The target was a flavodoxin domain-containing protein from Spirochaetaceae: MRVAVVFFAGAKRNKVRDLAQGVADSLERQGHAVTLIDGDQSRNTKLTVYDYLVLGTSVTSPFRGRIDSRIGEFLSQAGNLLGKKSFAFVVNAPFGAQRGLSRLMDFMEREGLFLRFSEILRSREEADQVVRRLKIDR

The starting design was an 89-residue minibinder: SLSEEQKENLREMVKLLERFLEALEKNKIEEAKEVIKEIKEQAEKLDEEGKKGIMELIEKQKQAYDPERKEEVMETVELMVEDIKKELQ

The two are predicted to dock like this:
């Protein structure tokens, strides 16, 4: 499949990028054609050409469990995404990550994406183990 | 925009969170647990979203008592305090 892995690094730029790369590498080892996209630097990117979307970010506000609201704007400008299969992840944190994941899923569902999987990821090794089990082509 | 009552409740929460951090810094774990009880009570005065954020801290508090996890938890609570202080400005 043609897969886009889009990450929104924010305050934890290196960690989010590292995990997004780990997901992308694991999917490539499964035979998928993967494009890694920095959502903060890729305005007006169309995602309609991809068969599957992966979105990843980190919590920007632990008190409110907030993620970068620009993710919603990015998706709204990415073309018609209705029914497109997707996977959401958030970088692990002591707290706030689950609420951040829920908010990411809300942005994605608002645009009509079909969420197949959602995960909180701790490390590149965990990302590989999780992605190998998730068989996104089913 | 926040009401004056909402600001007062957030200021009190900041004081409690800072006391929690101080107790952890000094390895006063039983004191930290007592402060958590006060934090839980104060959380009832916050809006729904703020209360959920504090309840997550309470659910994960035992990680703060683990020497291997303490520093990560403290760092996140410090960010939480900074977030609240920004809302008060």
């Amino acid at each position: 499949m043609r897969v886009a892995v889009v990450f929104f690094a924010g305050a934890k730029r290196n960690k989010v990028r590292d995990l997004a790369q780990g997901v992308a590498d694991s999917l490539e080892r499964q035979g998928h054609a993967v494009t890694l996209i920095d959502g903060d630097q890729s305005r007006n990117t169309k995602l309609t050409v991809y068969d599957y979307l992966v979105l990843g970010t980190s919590v920007t506000s632990p008190f409110r469990g907030r993620i970068d609201s620009r993710i919603g704007e990015f998706l709204s400008q990415a073309g018609n995404l209705l029914g497109k299969k997707s996977f959401a992840f958030v970088v692990n944190a002591p707290f706030g990550a689950q609420r951040g994941l829920s908010r990411l899923m809300d942005f994605m569902e608002r645009e009509g994406l079909f969420l197949r999987f959602s995960e909180i990821l701790r490390s590149r090794e965990e990302a590989d183990q999780v992605v190998r089990r998730l068989k996104i082509d089913r | 925009s926040l009401s004056e009552e909402q600001k007062e409740n957030l200021r009190e929460m900041v004081k409690l969170l800072e006391r929690f951090l101080e107790a952890l810094e000094k390895n006063k774990i039983e004191e930290a647990k007592e402060v958590i009880k006060e934090i839980k009570e104060q959380a009832e005065k916050l809006d729904e979203e703020g209360k959920k954020g504090i309840m997550e801290l309470i659910e994960k508090q035992k990680q703060a008592y683990d020497p291997e996890r303490k520093e990560e938890v403290m760092e996140t609570v410090e960010l939480m305090v900074e977030d609240i202080k920004k809302e008060l400005q």

The site comprised two target loops, Thr60 to Arg66 and Pro94 to Gly96, and the helical residues Arg99 and Arg103. The binder faced it mainly through helices 3 and 4, with nonpolar side chains against target Phe63 and Phe95 and acidic ones near the arginines. All structures and binding effects were computed, and none was measured.

## Mutant 1: isoleucine 54 to tyrosine

Isoleucine 54, in binder helix 3, packed against target Phe63. Its mutation to tyrosine amounted to a large downgrade in predicted binding, and the starting design remained the parent sequence. The mutant could not be placed reliably on the target. The larger ring may have taken space needed by target Phe63.

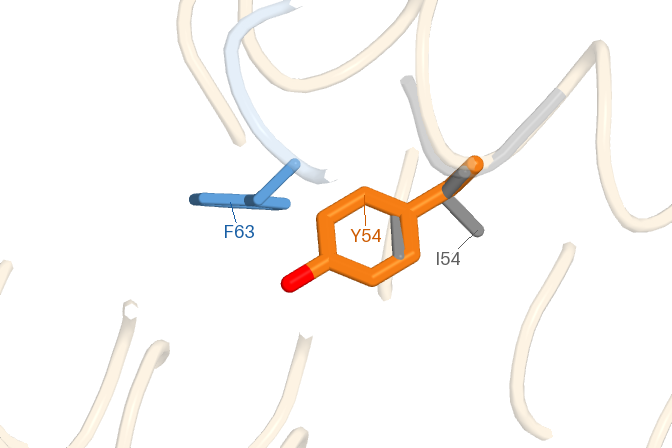
Isoleucine 54 to tyrosine beside target Phe63, with the mutant laid onto the parent's pose, the old side chain in gray, the new one in orange and the target in blue. Each close-up shows one of several predicted models, with close polar atoms joined by dashes; a bond that most other predictions lack is treated as absent in the text.

## Mutant 2: glutamate 49 to aspartate

Glutamate 49, in binder helix 3, lay against target Arg64 and formed salt bridges with Arg66 and Arg103. Incorporating aspartate boosted predicted affinity, and this mutant became the parent sequence. Asp49 kept those contacts and added a backbone hydrogen bond to target Arg99. Binder Lys60 gained a hydrogen bond to the backbone of target Pro94, although some packing elsewhere was lost. The shorter acid probably satisfied the arginines with less flexibility to give up.

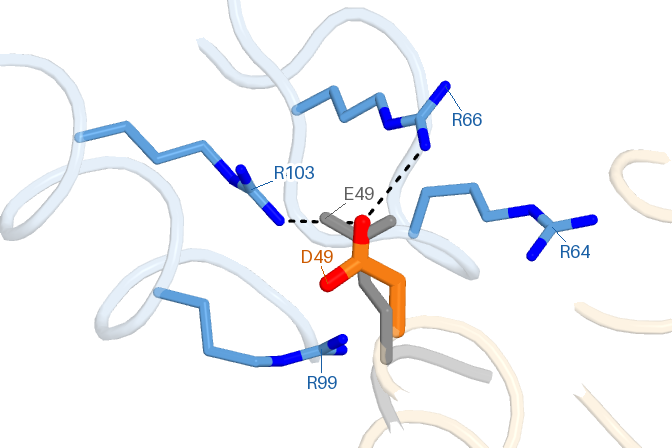
Glutamate 49 to aspartate among target Arg64, Arg66, Arg99 and Arg103.

## Mutant 3: lysine 52 to phenylalanine

Lysine 52, in binder helix 3, only grazed target Arg99 in the parent sequence. Evaluation of phenylalanine here suggested poorer predicted binding. The ring did rest against target Arg99, so the contacts did not explain the decline.

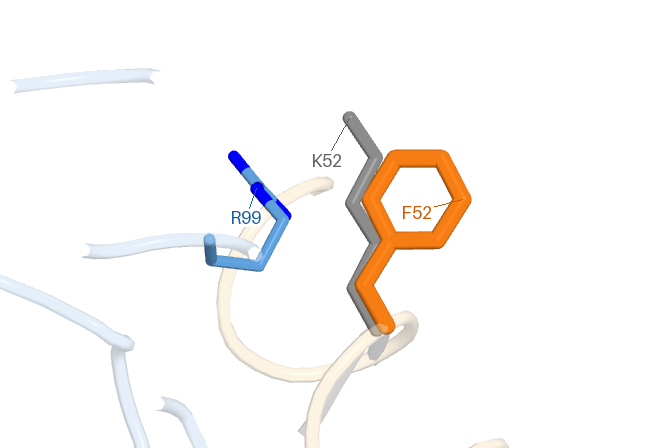
Lysine 52 to phenylalanine beside target Arg99.

## Mutant 4: methionine 80 to phenylalanine

Methionine 80, in binder helix 4, touched both target Phe63 and Phe95. The mutation to phenylalanine compromised modelled affinity. Phe80 kept both partners and also reached target Pro62, but binder Asp49 no longer packed against target Arg64. A rigid ring may have shifted the fit where flexible methionine could adapt.

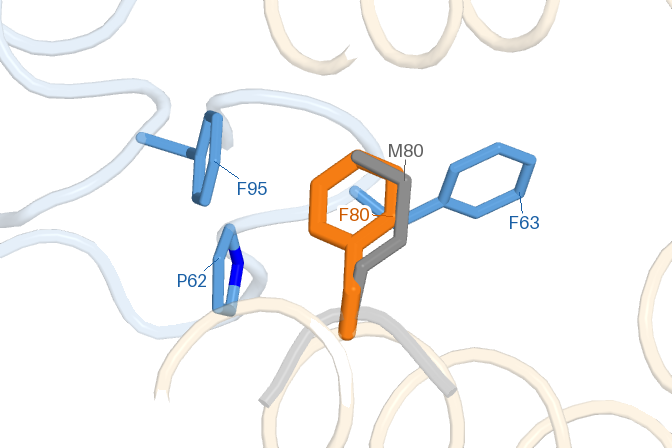
Methionine 80 to phenylalanine with target Pro62, Phe63 and Phe95.

## Mutant 5: glycine 53 to isoleucine

Glycine 53, in binder helix 3, made faint contact with target Phe63 and Arg99. When isoleucine was tried, binding dropped sharply according to the model, and no dependable complex emerged. The absence of a side chain probably let the helix approach the target closely, leaving no room for a branched residue.

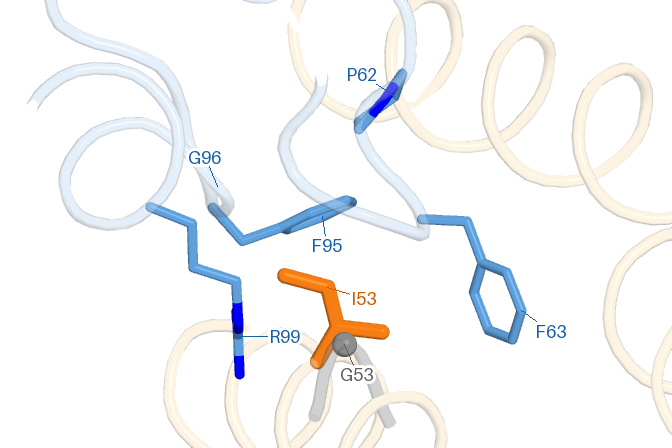
Glycine 53 to isoleucine with target Pro62, Phe63, Phe95, Gly96 and Arg99.

## Mutant 6: isoleucine 84 to alanine

Isoleucine 84, in binder helix 4, lay against target Phe63. Alanine represented a severe downgrade to predicted binding and left the binding mode uncertain. Trimming the side chain to a methyl group likely removed part of the hydrophobic wall around that ring.

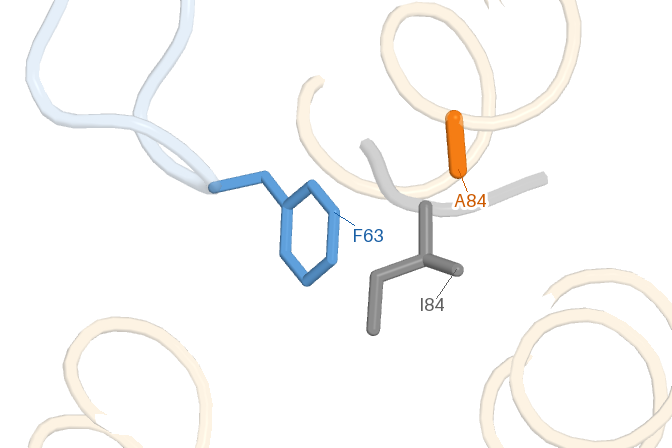
Isoleucine 84 to alanine beside target Phe63.

## Mutant 7: glycine 53 to glutamate

Binder glycine 53, just within reach of target Phe63 and Arg99, was next mutated to glutamate. Incorporating the acid greatly reduced expected affinity, and no trustworthy pose was found. Because a charge complementary to target Arg99 fared badly, as isoleucine had, lack of space was the likelier constraint.

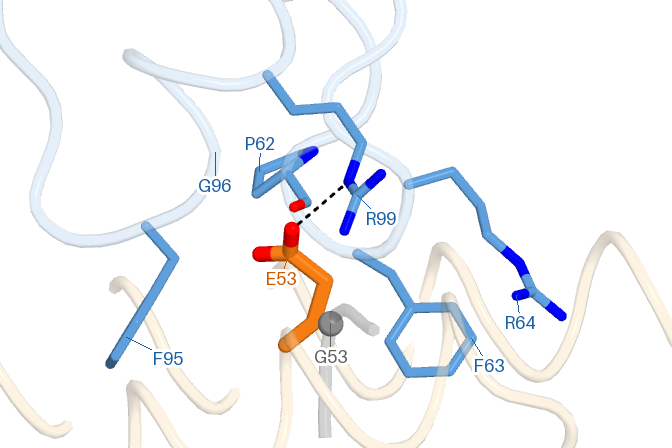
Glycine 53 to glutamate with target Pro62, Phe63, Arg64, Phe95, Gly96 and Arg99.

## Mutant 8: leucine 46 to methionine

Leucine 46, in the binder loop before helix 3, lightly brushed target Phe63. The computation for methionine suggested poorer binding. Met46 packed more fully against that ring, so its target contacts offered no explanation.

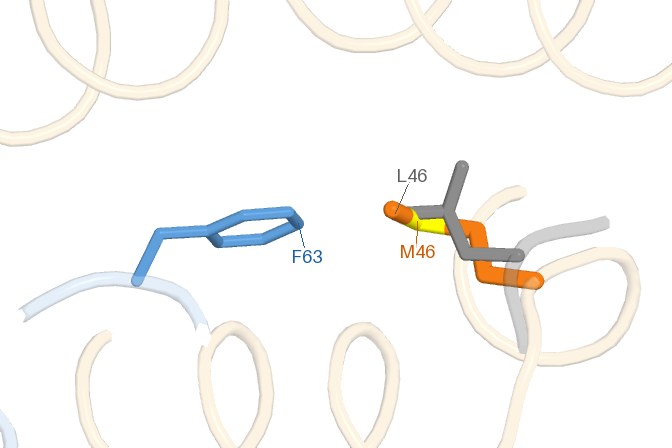
Leucine 46 to methionine beside target Phe63.

## Mutant 9: leucine 46 to tyrosine

The same binder leucine, at the edge of target Phe63, was changed to tyrosine. The mutation compromised predicted affinity. Tyr46 found no consistent target partner, and binder Asp49 lost its salt bridge to target Arg66, although binder Glu87 gained packing against target Arg64. Leucine may have been better suited to shaping the loop leading into helix 3.

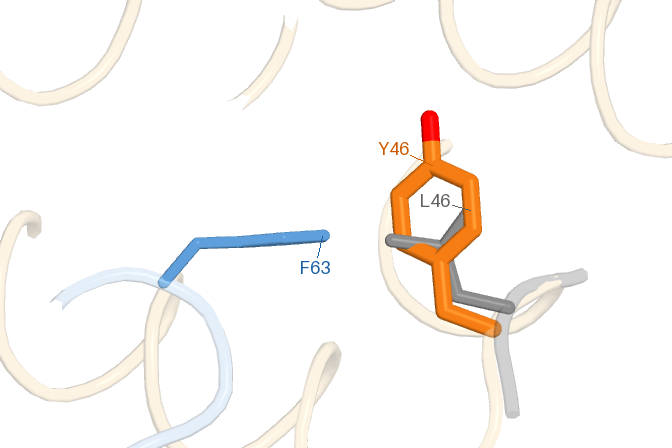
Leucine 46 to tyrosine near target Phe63.

## Mutant 10: methionine 80 to aspartate

Binder methionine 80 spanned target Phe63 and Phe95 in the parent sequence. Aspartate was tried, and modelled binding fell steeply, with no reliable placement of the binder. A short, charged side chain presumably gave up the packing and was costly to bury beside two aromatic rings.

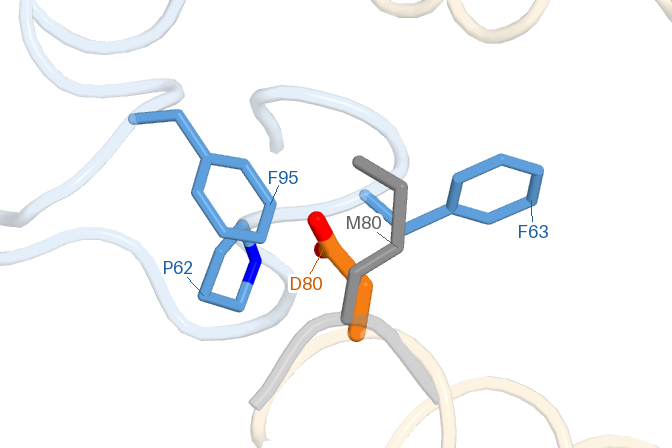
Methionine 80 to aspartate, laid onto the parent's pose, with target Pro62, Phe63 and Phe95.

## Mutant 11: leucine 46 to proline

Proline replaced binder leucine 46, a marginal neighbour of target Phe63. This counted as a downgrade to predicted binding. Pro46 made no lasting target contact, and binder Asp49 lost both its packing against target Arg64 and its salt bridge to Arg66. Altered loop geometry was a plausible cause for all three replacements of this leucine.

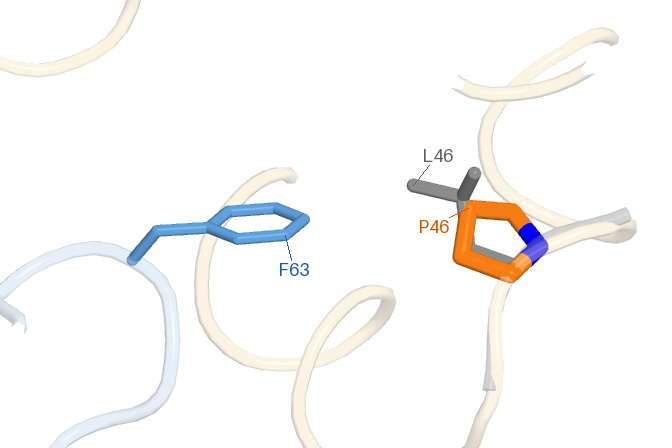
Leucine 46 to proline near target Phe63.

## Mutant 12: aspartate 83 to methionine

Aspartate 83, in binder helix 4, hydrogen-bonded to target Ser61 and the backbone of Phe63, and packed against both residues. Incorporating methionine reduced computed affinity. Met83 lay against target Pro62, Phe63 and Phe95 but made neither hydrogen bond. The added nonpolar contact apparently did not repay the loss of polar anchoring.

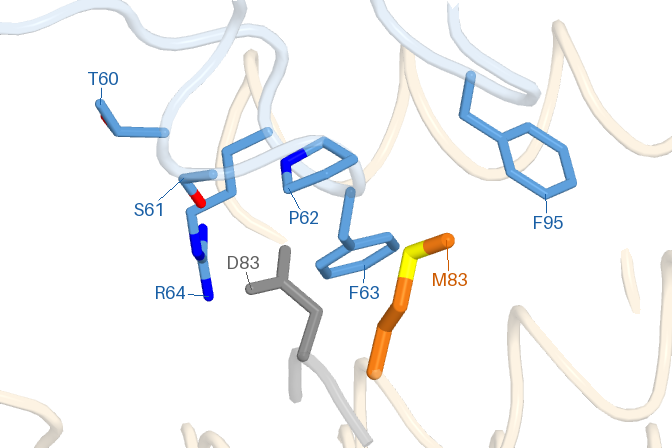
Aspartate 83 to methionine with target Thr60 through Arg64 and Phe95.

## Mutant 13: aspartate 83 to glutamate

Binder aspartate 83, the hydrogen-bonding partner of target Ser61 and Phe63, was lengthened to glutamate. Evaluation suggested essentially unchanged predicted binding, and the parent sequence was retained. Glu83 lost the hydrogen bond to target Ser61 but bonded to the backbones of Phe63 and Arg64. Packing grew elsewhere, while binder Asp49 lost its salt bridge to target Arg66. With a carboxylate still holding the loop, these changes seemed to cancel.

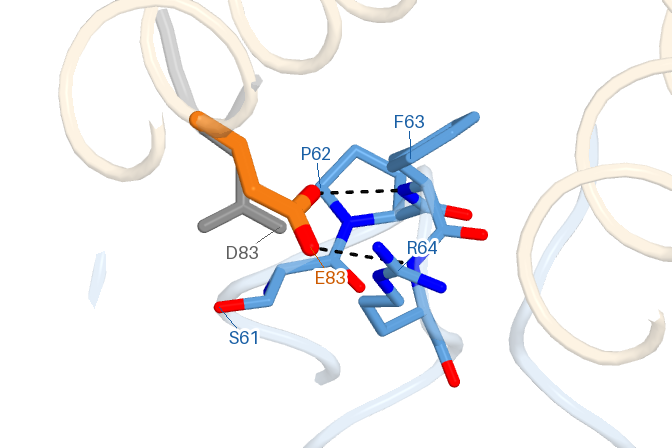
Aspartate 83 to glutamate, with the parent laid onto the new pose, beside target Ser61 through Arg64.

## Mutant 14: threonine 76 to alanine

Threonine 76, in binder helix 4, rested against target Pro94 and Phe95. The mutation to alanine boosted predicted affinity and was carried forward with Asp49. Ala76 kept both contacts, while binder Leu57, Asp83 and Glu87 gained packing against target Phe95, Pro62 and Arg64, respectively. A smaller residue with greater helix propensity may have let the surfaces settle together.

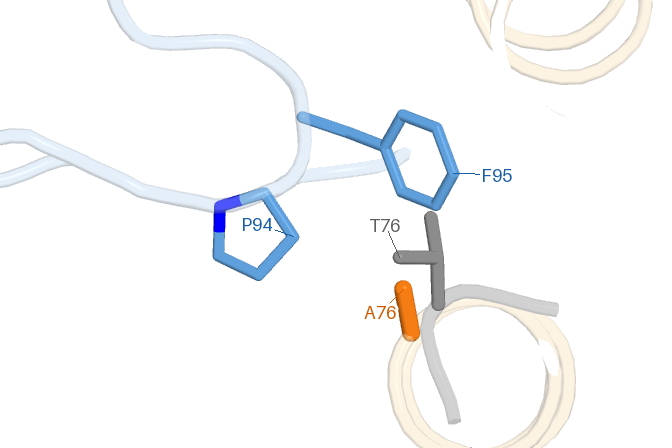
Threonine 76 to alanine with target Pro94 and Phe95.

## Mutant 15: aspartate 83 to glutamine

In the new parent sequence, binder aspartate 83 kept its hydrogen bonds to target Ser61 and Phe63 and also touched Pro62. When glutamine was tried, binding dropped heavily in the model. Gln83 only skimmed those residues, and binder Leu46, Leu57 and Lys60 lost packing against the target phenylalanines. Since the similarly sized glutamate had been tolerated, negative charge appeared important.

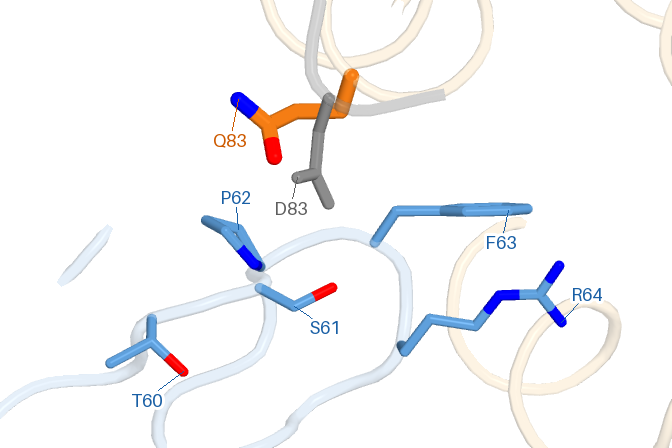
Aspartate 83 to glutamine with target Thr60 through Arg64.

## Mutant 16: leucine 79 to isoleucine

Leucine 79, in binder helix 4, scarcely reached target Pro94. Isoleucine proved an upgrade to predicted binding and joined Asp49 and Ala76 in the parent sequence. Ile79 made only glancing contact with target Pro62 and Pro94, and binder Glu87 lost its packing against target Arg64. These contacts did not account for the gain.

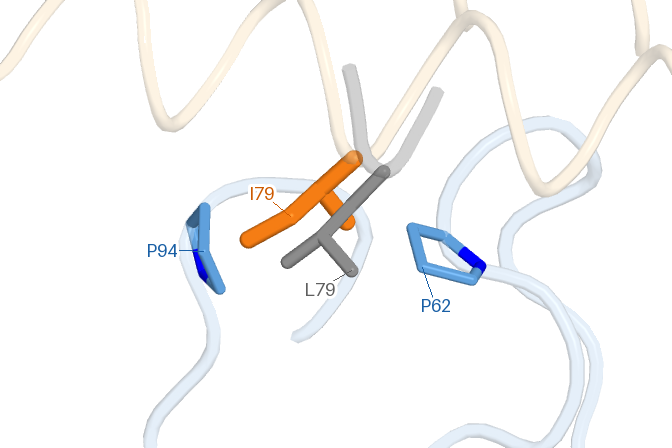
Leucine 79 to isoleucine with target Pro62 and Pro94.

## Mutant 17: leucine 10 to isoleucine

Leucine 10, in binder helix 1, packed against target Phe63. Incorporating isoleucine did not appreciably alter expected affinity, and it was not kept. Ile10 merely brushed target Arg64, but binder Ala76 and Met80 gained packing against target Pro94 and Pro62, respectively, which may have compensated.

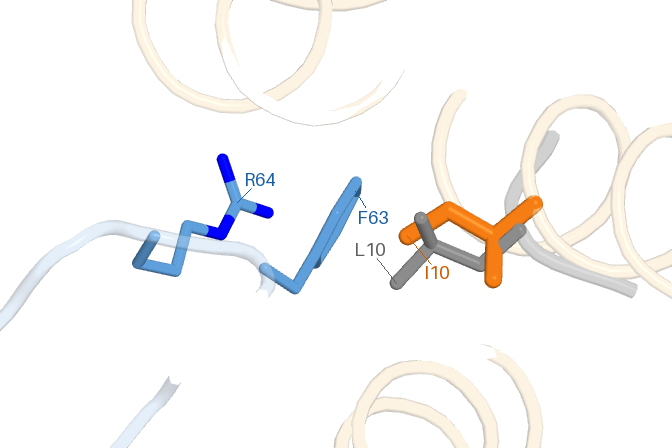
Leucine 10 to isoleucine with target Phe63 and Arg64.

## Mutant 18: glycine 50 to glutamine

Glycine 50, in binder helix 3, had slight contact with target Phe63 and Arg64. The computation for glutamine suggested far poorer binding. Gln50 packed against both residues, but binder Leu46 lost its packing against target Phe63, as did binder Lys60 against target Phe95. The added side chain probably wedged the surfaces apart.

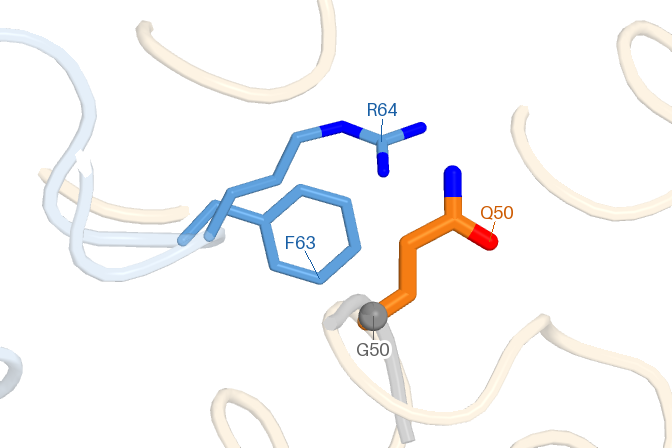
Glycine 50 to glutamine with target Phe63 and Arg64.

## Final design and site preferences

The best design combined glutamate 49 to aspartate, threonine 76 to alanine and leucine 79 to isoleucine. It was predicted to bind far better than the starting design, with a confidently modelled interface.

Its sequence was: SLSEEQKENLREMVKLLERFLEALEKNKIEEAKEVIKEIKEQAEKLDEDGKKGIMELIEKQKQAYDPERKEEVMEAVEIMVEDIKKELQ

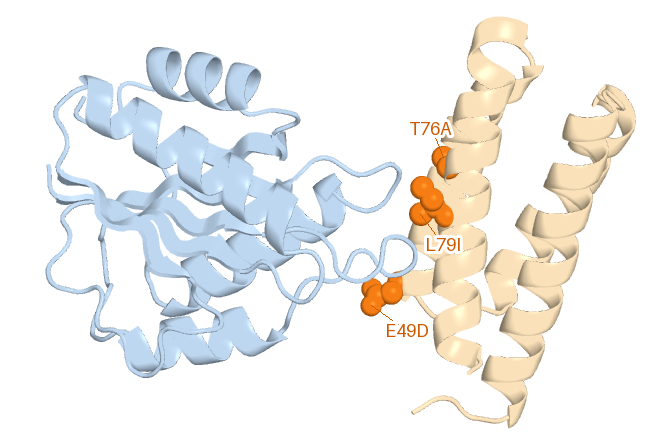
The final complex, with the target in pale blue, the binder in pale orange and the side chains that differ from the start as orange spheres.

The predictions favored a closely fitted, nonaromatic hydrophobic surface around target Phe63 and Phe95. Binder Ile54, Met80 and Ile84 enclosed the first ring, helped by Leu46 and the more tolerant position 10, while binder Leu57, Lys60, Ala76 and Met80 met the second. Alanine was preferred to threonine at position 76, and isoleucine to leucine at 79.

Around this core, the predictions favored acids: aspartate at binder position 49 for target Arg66 and Arg103, and aspartate or glutamate at 83 for the target loop around Ser61. Binder Asp47, Glu56 and Glu87 supplied further salt bridges but were not varied. The predictions disfavored adding side chains at binder Gly50 or Gly53, aromatic rings at 52, 54 or 80, replacing Leu46, an acid at 80, shortening Ile84 and removing the charge at 83, even where a mutation added contact with the target.